Side-chain recognition between a minibinder and a Sphingopyxis barrel domain protein

The target is a conserved barrel domain protein from Sphingopyxis sp. EG6, and the sequence used here may represent one domain of it.

Target sequence: MASGEVRADVQSDGPSIEEIGDVFGLPRRGPARIVHALAQTGGEVIPDTELCALIGCSMPTLKVYTSEARTALHDLGIKGGINRERGRGYYMRRNAIPSLIQLCATARRGRGTYR

The site is mostly helical, with adjoining loops, and mixes hydrophobic side chains with polar and charged ones. It is bound, in the model, by a minibinder of 79 residues.

Starting binder sequence: MDKEIKKKIKKMLDKADEVFEKAGGKRYRRGKKGKYDKNFKEFLKLVVKLIQVANNQDSPSSEEVEKLLEKIEEIIEKL

Predicted structure:
């Protein structure tokens, strides 16, 4: 999170949707996409409607997907991974993001050295 | 946190990287993609704890860290 914003730093070390699904046992793409999106915002709330549009799902389906993702992250000890801000949307706590990134980076090794 | 303990944490995280890379399909219950083998799941849970300690998200005593490191070595032997 150099400069506080964004994007290139996360892409350089951030996990893909596929890596998240593999590491956390999320076979459906929707839940893994939610985890990815929340981690990329650096802890900002993403509104319910925006998540639905991003994933291509209904509001009831969003509730199912967030529940699955929260359970999967919590199962491996990452608390605060999927949080509801009532009346607004969902967010990942900032202190959960490094745990997510580092665990997925550990799983990514295979092509070369990575720090 | 003690400098020696920090070195042990770093060394164990490096070892965990190697274990994860070498595990391949052994991470999962046979024929059950997406369902971790019981021992491998425990390994991951302990690694997450170690990551959290390394990131100052938890402040365990040196004794608690040594026990965590011992648990990780024990579970690695079962993989």
């Amino acid at each position: 999170m150099a400069s506080g914003e964004v994007r290139a730093d996360v892409q350089s070390d951030g996990p893909s949707i596929e890596e998240i699904g593999d590491v956390f046992g999320l076979p459906r793409r929707g839940p893994a996409r939610i985890v990815h999106a929340l981690a990329q915002t650096g802890g900002e709330v993403i509104p319910d409607t925006e998540l639905c549009a991003l994933i291509g799902c209904s509001m009831p389906t969003l509730k199912v997907y967030t529940s699955e993702a929260r359970t999967a992250l919590h199962d491996l000890g990452i608390k605060g991974g999927i949080n509801r801000e009532r009346g607004r949307g969902y967010y990942m706590r900032r202190n959960a993001i490094p745990s997510l990134i580092q665990l997925c980076a550990t799983a990514r090794r295979g092509r070369g050295t990575y720090r | 946190m003690d400098k020696e303990i920090k070195k042990k944490i770093k060394k164990m995280l490096d070892k965990a990287d190697e274990v994860f890379e070498k595990a391949g399909g052994k991470r999962y219950r046979r024929g059950k993609k997406g369902k971790y083998d019981k021992n491998f799941k425990e390994f991951l849970k302990l690694v997450v704890k170690l990551i959290q300690v390394a990131n100052n998200q938890d402040s365990p005593s040196s004794e608690e860290v040594e026990k965590l490191l011992e648990k990780i070595e024990e579970i690695i032997e079962k993989l």

On the target, a helical stretch presents Asn95, Ser99, Gln102, Leu103, Thr106, Ala107, Arg109 and Gly110. A second patch runs from Asp75 to Ile78, and a third lies around Asp22 and Val23. The binder meets them with its first and second helices and the loops and strands nearby. All structures and binding effects described here are computed predictions, and none has been measured in a laboratory. Each variant carries changes to the binder and is compared with the template, the best design up to that point.

The first variant combines Phe20Trp, Gly34Ser and Gln52Ser, and its predicted binding is weaker. In the template, Phe20 on the first helix rests against target Ala107, Gly34 on a strand grazes target Gly25, and Gln52 on the second helix hydrogen-bonds to the backbone of target Gly77. The variant cannot be placed on the target with confidence, so its contacts are unknown, and no single change can be blamed.

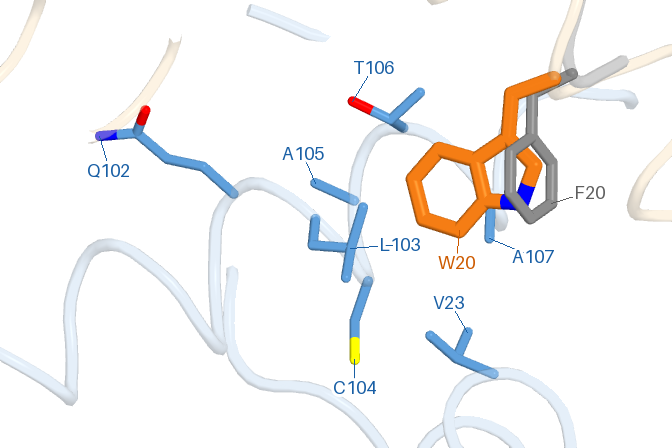
Phe20Trp, with the variant laid onto the template's pose, shows the old side chain in gray, the new one in orange and target residues, including Leu103, Thr106 and Ala107, in blue. Here and below, any dashes link polar atoms that lie close in one sampled model; the text follows the consensus of the predictions, so the two can differ.

With Arg27Tyr, predicted affinity decreases. The arginine, in a binder loop, forms a salt bridge with target Asp22. No reliable pose emerges for the variant, but a neutral tyrosine cannot reproduce that charge pairing, which is a plausible reason for the loss.

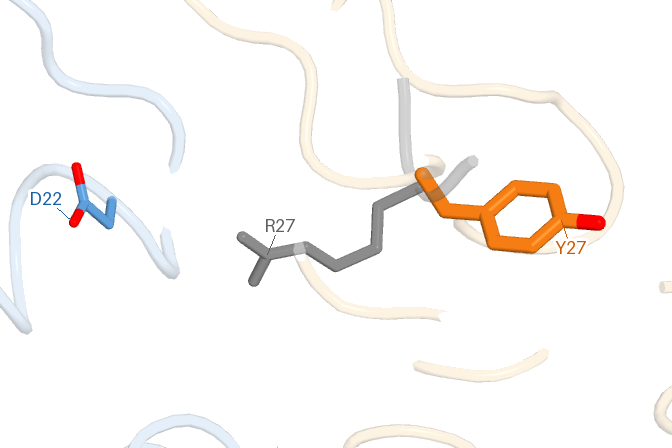
Arg27Tyr is shown with target Asp22.

Lys45Phe also weakens predicted binding. Lys45, on the binder's second helix, lies against target Leu76, a reminder that lysine has a hydrocarbon stem as well as a charged tip. A rigid ring may be a poor substitute for that flexible stem, although the variant's placement is too uncertain to show this.

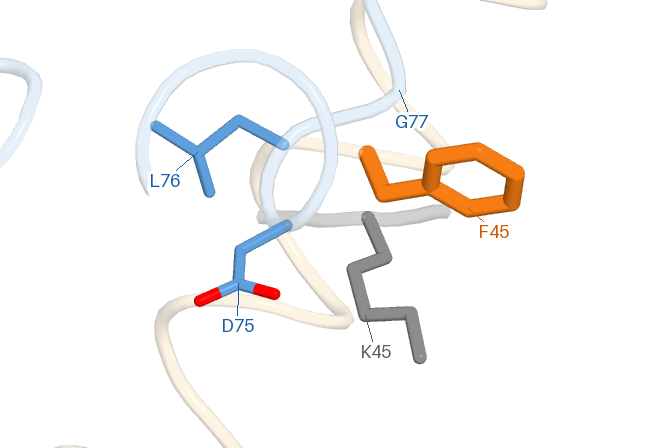
Lys45Phe appears beside target Asp75, Leu76 and Gly77.

Asp17Ala greatly increases predicted affinity. The aspartate, on the first helix, packs against target Thr106 and Arg109, with a hydrogen bond to the former and a salt bridge to the latter. Alanine keeps only the packing, while binder Asp14 takes up a salt bridge with target Arg109. A likely reading is that alanine favors the helix and avoids the cost of stripping water from a carboxylate, while the target's charge still finds a partner. This variant becomes the template.

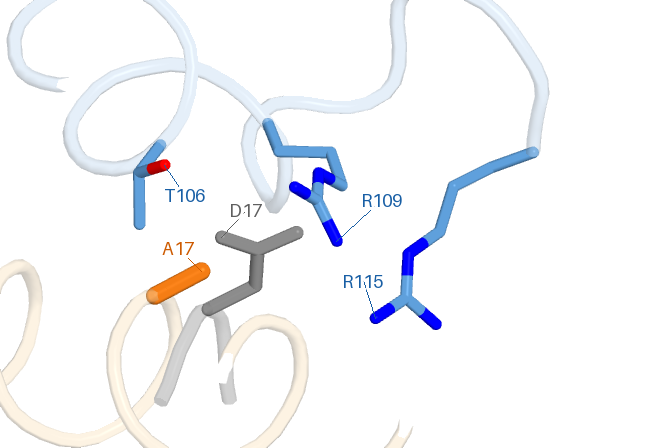
Asp17Ala is drawn with target Thr106, Arg109 and Arg115.

When Lys45Met, Ile51His and Asn55His are made together, predicted binding is much weaker. All lie on the second helix, where Lys45 contacts target Leu76, Ile51 sits against target Gln102 and Leu103, and Asn55 hydrogen-bonds to target Gln102. The altered binder has no dependable placement, and the loss cannot be divided among the changes.

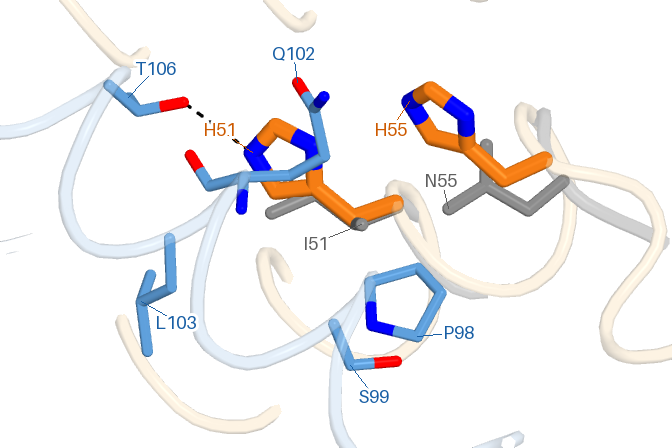
Ile51His and Asn55His are shown with target Ser99, Gln102, Leu103 and Thr106.

Predicted affinity decreases with Leu44Phe. Leucine and phenylalanine at this second-helix position both pack against target Leu76, so the contacts do not explain the difference. The branched aliphatic shape may simply fit better than a flat ring.

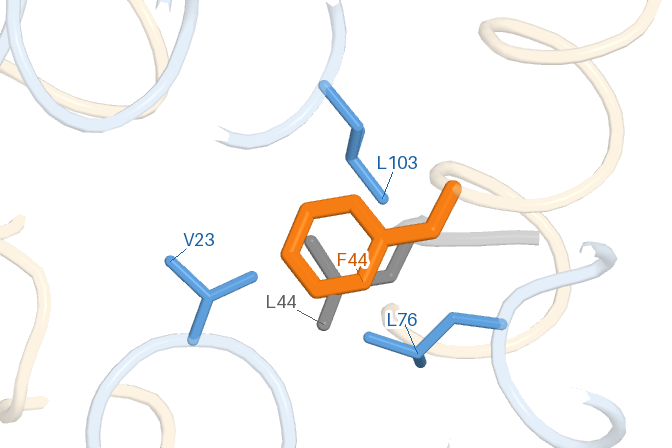
Leu44Phe appears with target Val23, Leu76 and Leu103.

Lys41Pro makes predicted binding much weaker. The lysine forms a salt bridge with target Asp75, whereas proline only brushes target Leu76. Proline also lacks the backbone amide hydrogen used in helical hydrogen bonds, so the change may disturb the second helix in addition to removing a charge pair.

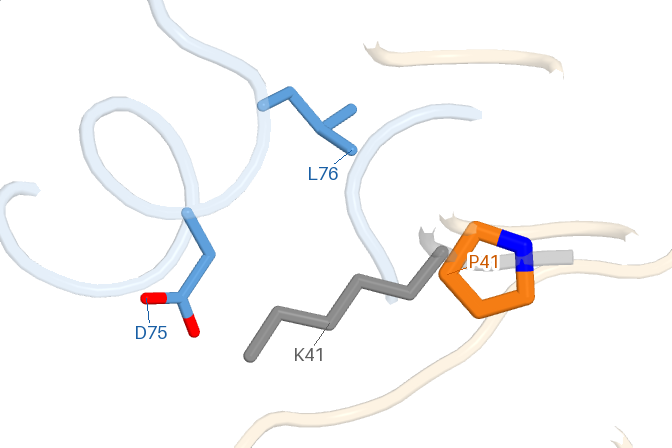
Lys41Pro is drawn beside target Asp75 and Leu76.

For Glu21Ile, predicted affinity decreases. The glutamate, at the end of the first helix, lies against target Gly110, which isoleucine scarcely reaches. Elsewhere, binder Val48 loses its contact with target Ile78. A side chain branched close to the backbone may sit awkwardly here and shift the binder.

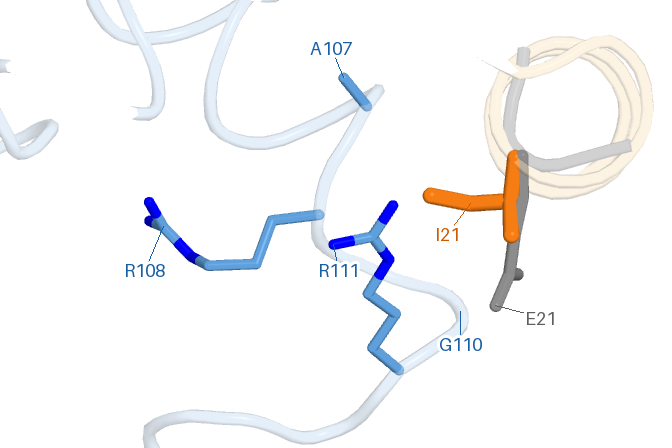
Glu21Ile is shown near target Ala107, Gly110 and Arg111.

Ile51His on its own gives weaker predicted binding. Histidine keeps the packing against target Gln102 and adds hydrogen bonds to target Gln102 and Thr106, but gives up the contact with target Leu103. The new bonds may not repay the cost of burying a more polar side chain, since they replace bonds already made to water.

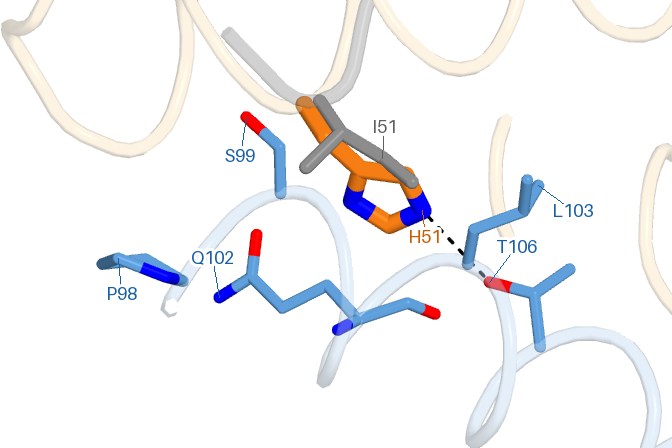
Ile51His appears with target Gln102, Leu103 and Thr106.

With Val48Met, predicted binding is weaker. Valine, on the second helix, packs against target Ile78 and Leu103. Methionine retains these and also reaches target Phe24, Leu76 and Ser99. The wider contact does not account for the result, but the longer chain may crowd the patch or lose too much freedom on binding.

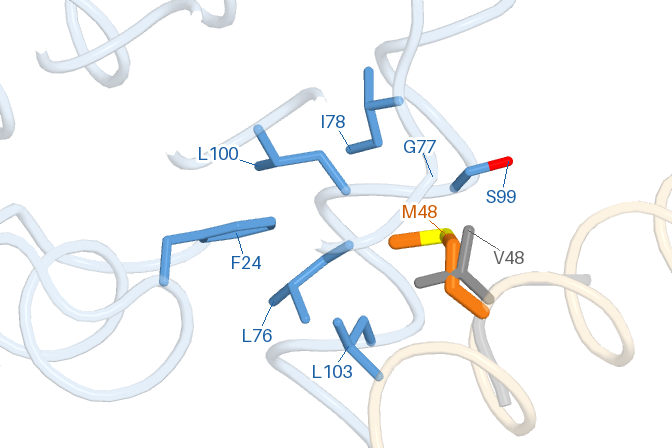
Val48Met is drawn among target Phe24, Leu76, Ile78, Ser99 and Leu103.

Ile51Val causes a large decrease in predicted affinity. Valine touches target Ser99 and Gln102 but no longer Leu103, and binder Ala17 loses its packing against target Thr106. So large an effect from removing one carbon suggests that bulk at binder position 51 helps seat both helices.

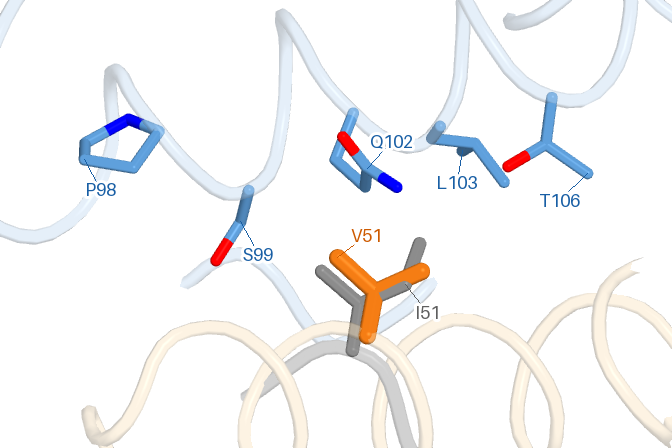
Ile51Val is shown with target Ser99, Gln102, Leu103 and Thr106.

Pro60Leu leaves predicted affinity about the same. Neither residue makes a lasting contact with the target from this loop, so the added hydrophobic surface apparently has no partner. The template keeps proline and still differs from the start only by Asp17Ala.

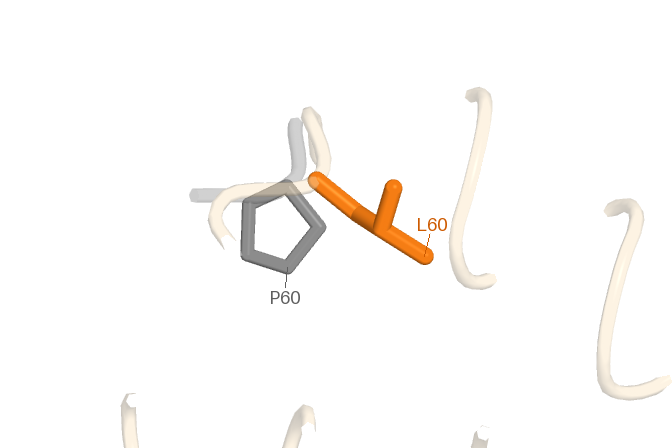
Pro60Leu is shown with no target residue close enough to be drawn.

Glu21Gly strengthens predicted binding. Where glutamate packs against target Gly110, glycine makes only glancing contact with target Gly110, Arg111 and Tyr114. Binder Tyr36 also gains a hydrogen bond to the backbone of target Gly25. Taken with the isoleucine result, this suggests that clearance at the end of the first helix lets the binder settle more favorably. The change is carried forward.

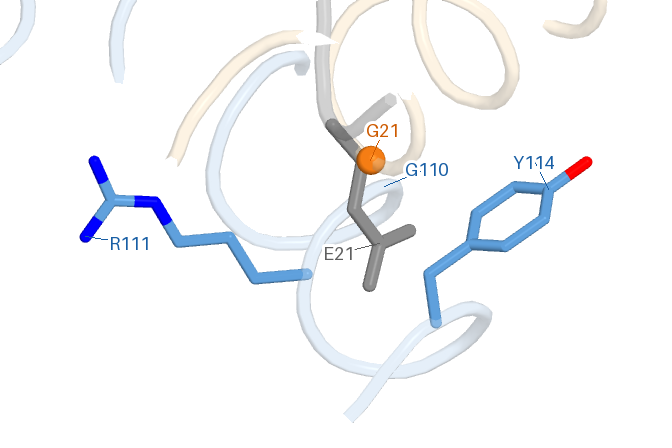
Glu21Gly appears with target Gly110, Arg111 and Tyr114.

Together, Gly21Gln, Arg27His and Gln57Tyr sharply decrease predicted affinity. Glutamine restores packing against target Gly110, but histidine loses the arginine's contact with target Asp22, which is only faint in this template. Tyrosine finds no steady partner, whereas Gln57, in a binder loop, hydrogen-bonds to target Ser99 and the backbone of target Asn95. Binder Phe20 also leaves target Leu103, and binder Tyr36 loses its bond to target Gly25. Any of the three changes could contribute.

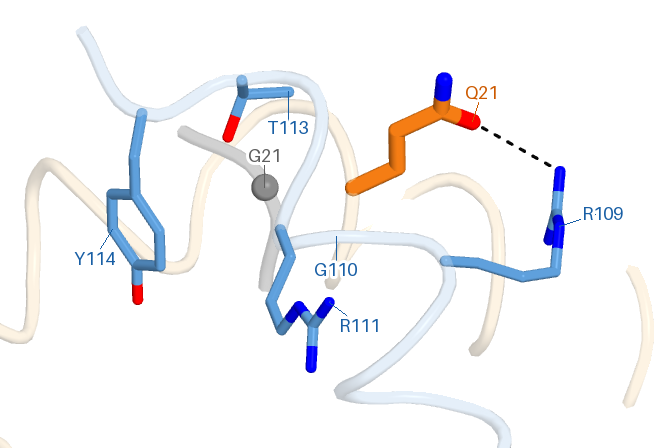
Gly21Gln is drawn near target Arg109, Gly110, Arg111 and Tyr114.

Predicted affinity increases with Ile51Tyr. Tyrosine packs against target Gln102 and hydrogen-bonds to target Thr106, while binder Glu18 gains packing and a hydrogen bond with target Tyr114. In exchange, the isoleucine's contact with target Leu103 goes, binder Phe20 leaves target Leu103 and Thr106, and binder Tyr36 loses its bond to target Gly25.

Histidine at this position, tried on an earlier template, also bonds to target Thr106 and leaves target Leu103, so neither event alone explains the outcome. Tyrosine may succeed because it joins a polar tip to a large, mostly nonpolar ring, whereas histidine is more polar and valine is small. The variant becomes the template.

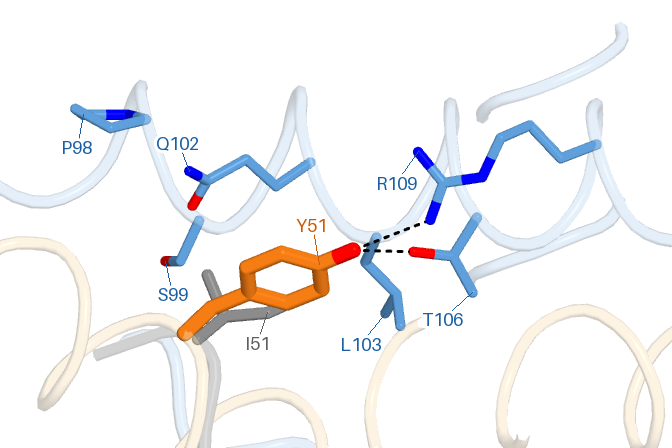
Ile51Tyr is shown with target Ser99, Gln102, Leu103 and Thr106.

With Lys22Arg, predicted binding is essentially unchanged. The lysine, in a loop, rests on target Tyr114, while arginine holds no steady contact. Binder Glu18 also parts from target Tyr114, but binder Tyr36 gains hydrogen bonds to the backbone of target Phe24 and Gly25. These shifts may cancel, and the template stays as it is.

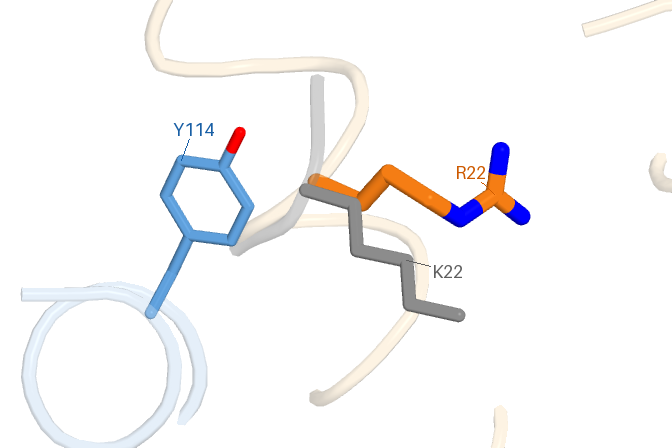
Lys22Arg appears with target Tyr114.

Combining Phe20Met, Lys22Arg and Lys26Leu gives stronger predicted binding. Phenylalanine in the template packs only against target Ala107, whereas methionine lies across target Leu103, Thr106 and Ala107. Leu26, in a binder loop, meets target Val23, where the lysine has no steady partner. Binder position 22 again loses target Tyr114. Binder Tyr36 gives up its packing and backbone hydrogen bond with target Val23, and binder Lys45 loses contact with target Asp75. Because Lys22Arg alone is neutral, the new hydrophobic contacts are the likelier source of the gain, though neither Phe20Met nor Lys26Leu is tested separately. All three changes are kept.

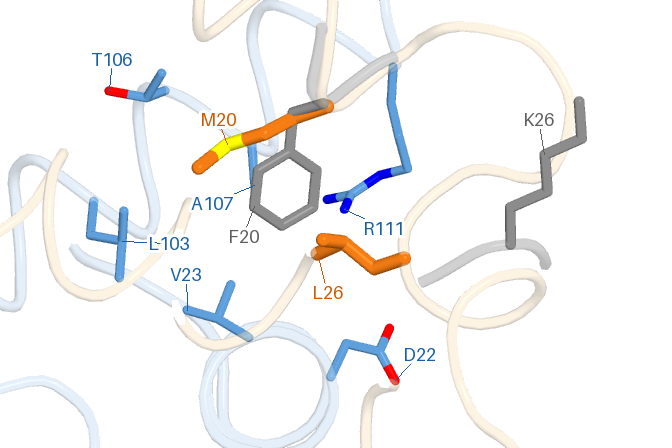
Phe20Met and Lys26Leu are drawn with target Val23, Leu103, Thr106 and Ala107.

This variant is the best design overall, carrying Asp17Ala, Phe20Met, Glu21Gly, Lys22Arg, Lys26Leu and Ile51Tyr. Its predicted binding is much stronger than that of the starting design, and its interface is modelled with confidence.

Final binder sequence: MDKEIKKKIKKMLDKAAEVMGRAGGLRYRRGKKGKYDKNFKEFLKLVVKLYQVANNQDSPSSEEVEKLLEKIEEIIEKL

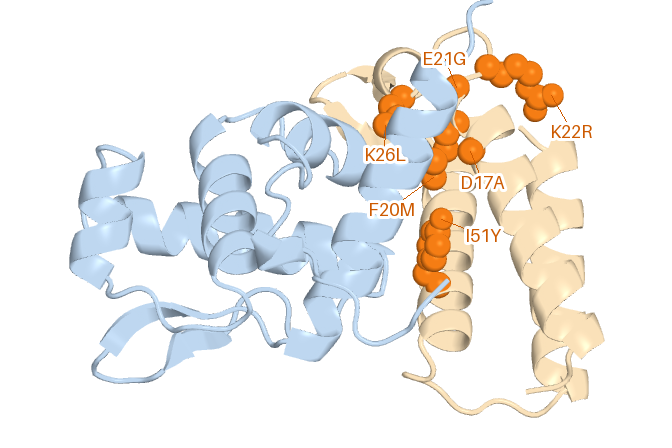
The whole final complex is shown with the target in pale blue, the binder in pale orange and the side chains that differ from the start as orange spheres.

For this target, the predictions favor a closely fitted hydrophobic center. Binder Leu44, Lys45, Val47 and Val48 together cover target Leu76, Ile78 and Leu103. Along the target helix, they favor a small neutral residue at binder position 17, glycine at 21, and at 51 a tyrosine that both packs and hydrogen-bonds to target Thr106. Binder Met20 and Leu26 extend the nonpolar contact, with support only as part of a combined change.

Around this center, the favored design pairs binder Asp14 with target Arg109, binder Arg27 and Arg30 with target Asp22, and binder Lys41 with target Asp75. Binder Tyr36, Gln52, Asn55 and Gln57 supply hydrogen bonds whose individual worth is untested. The predictions argue against aromatic replacements at binder positions 27, 44 and 45, proline at 41, isoleucine at 21, methionine at 48, and valine or histidine at 51. They favor a side chain of suitable size and polarity over one that merely touches more of the target.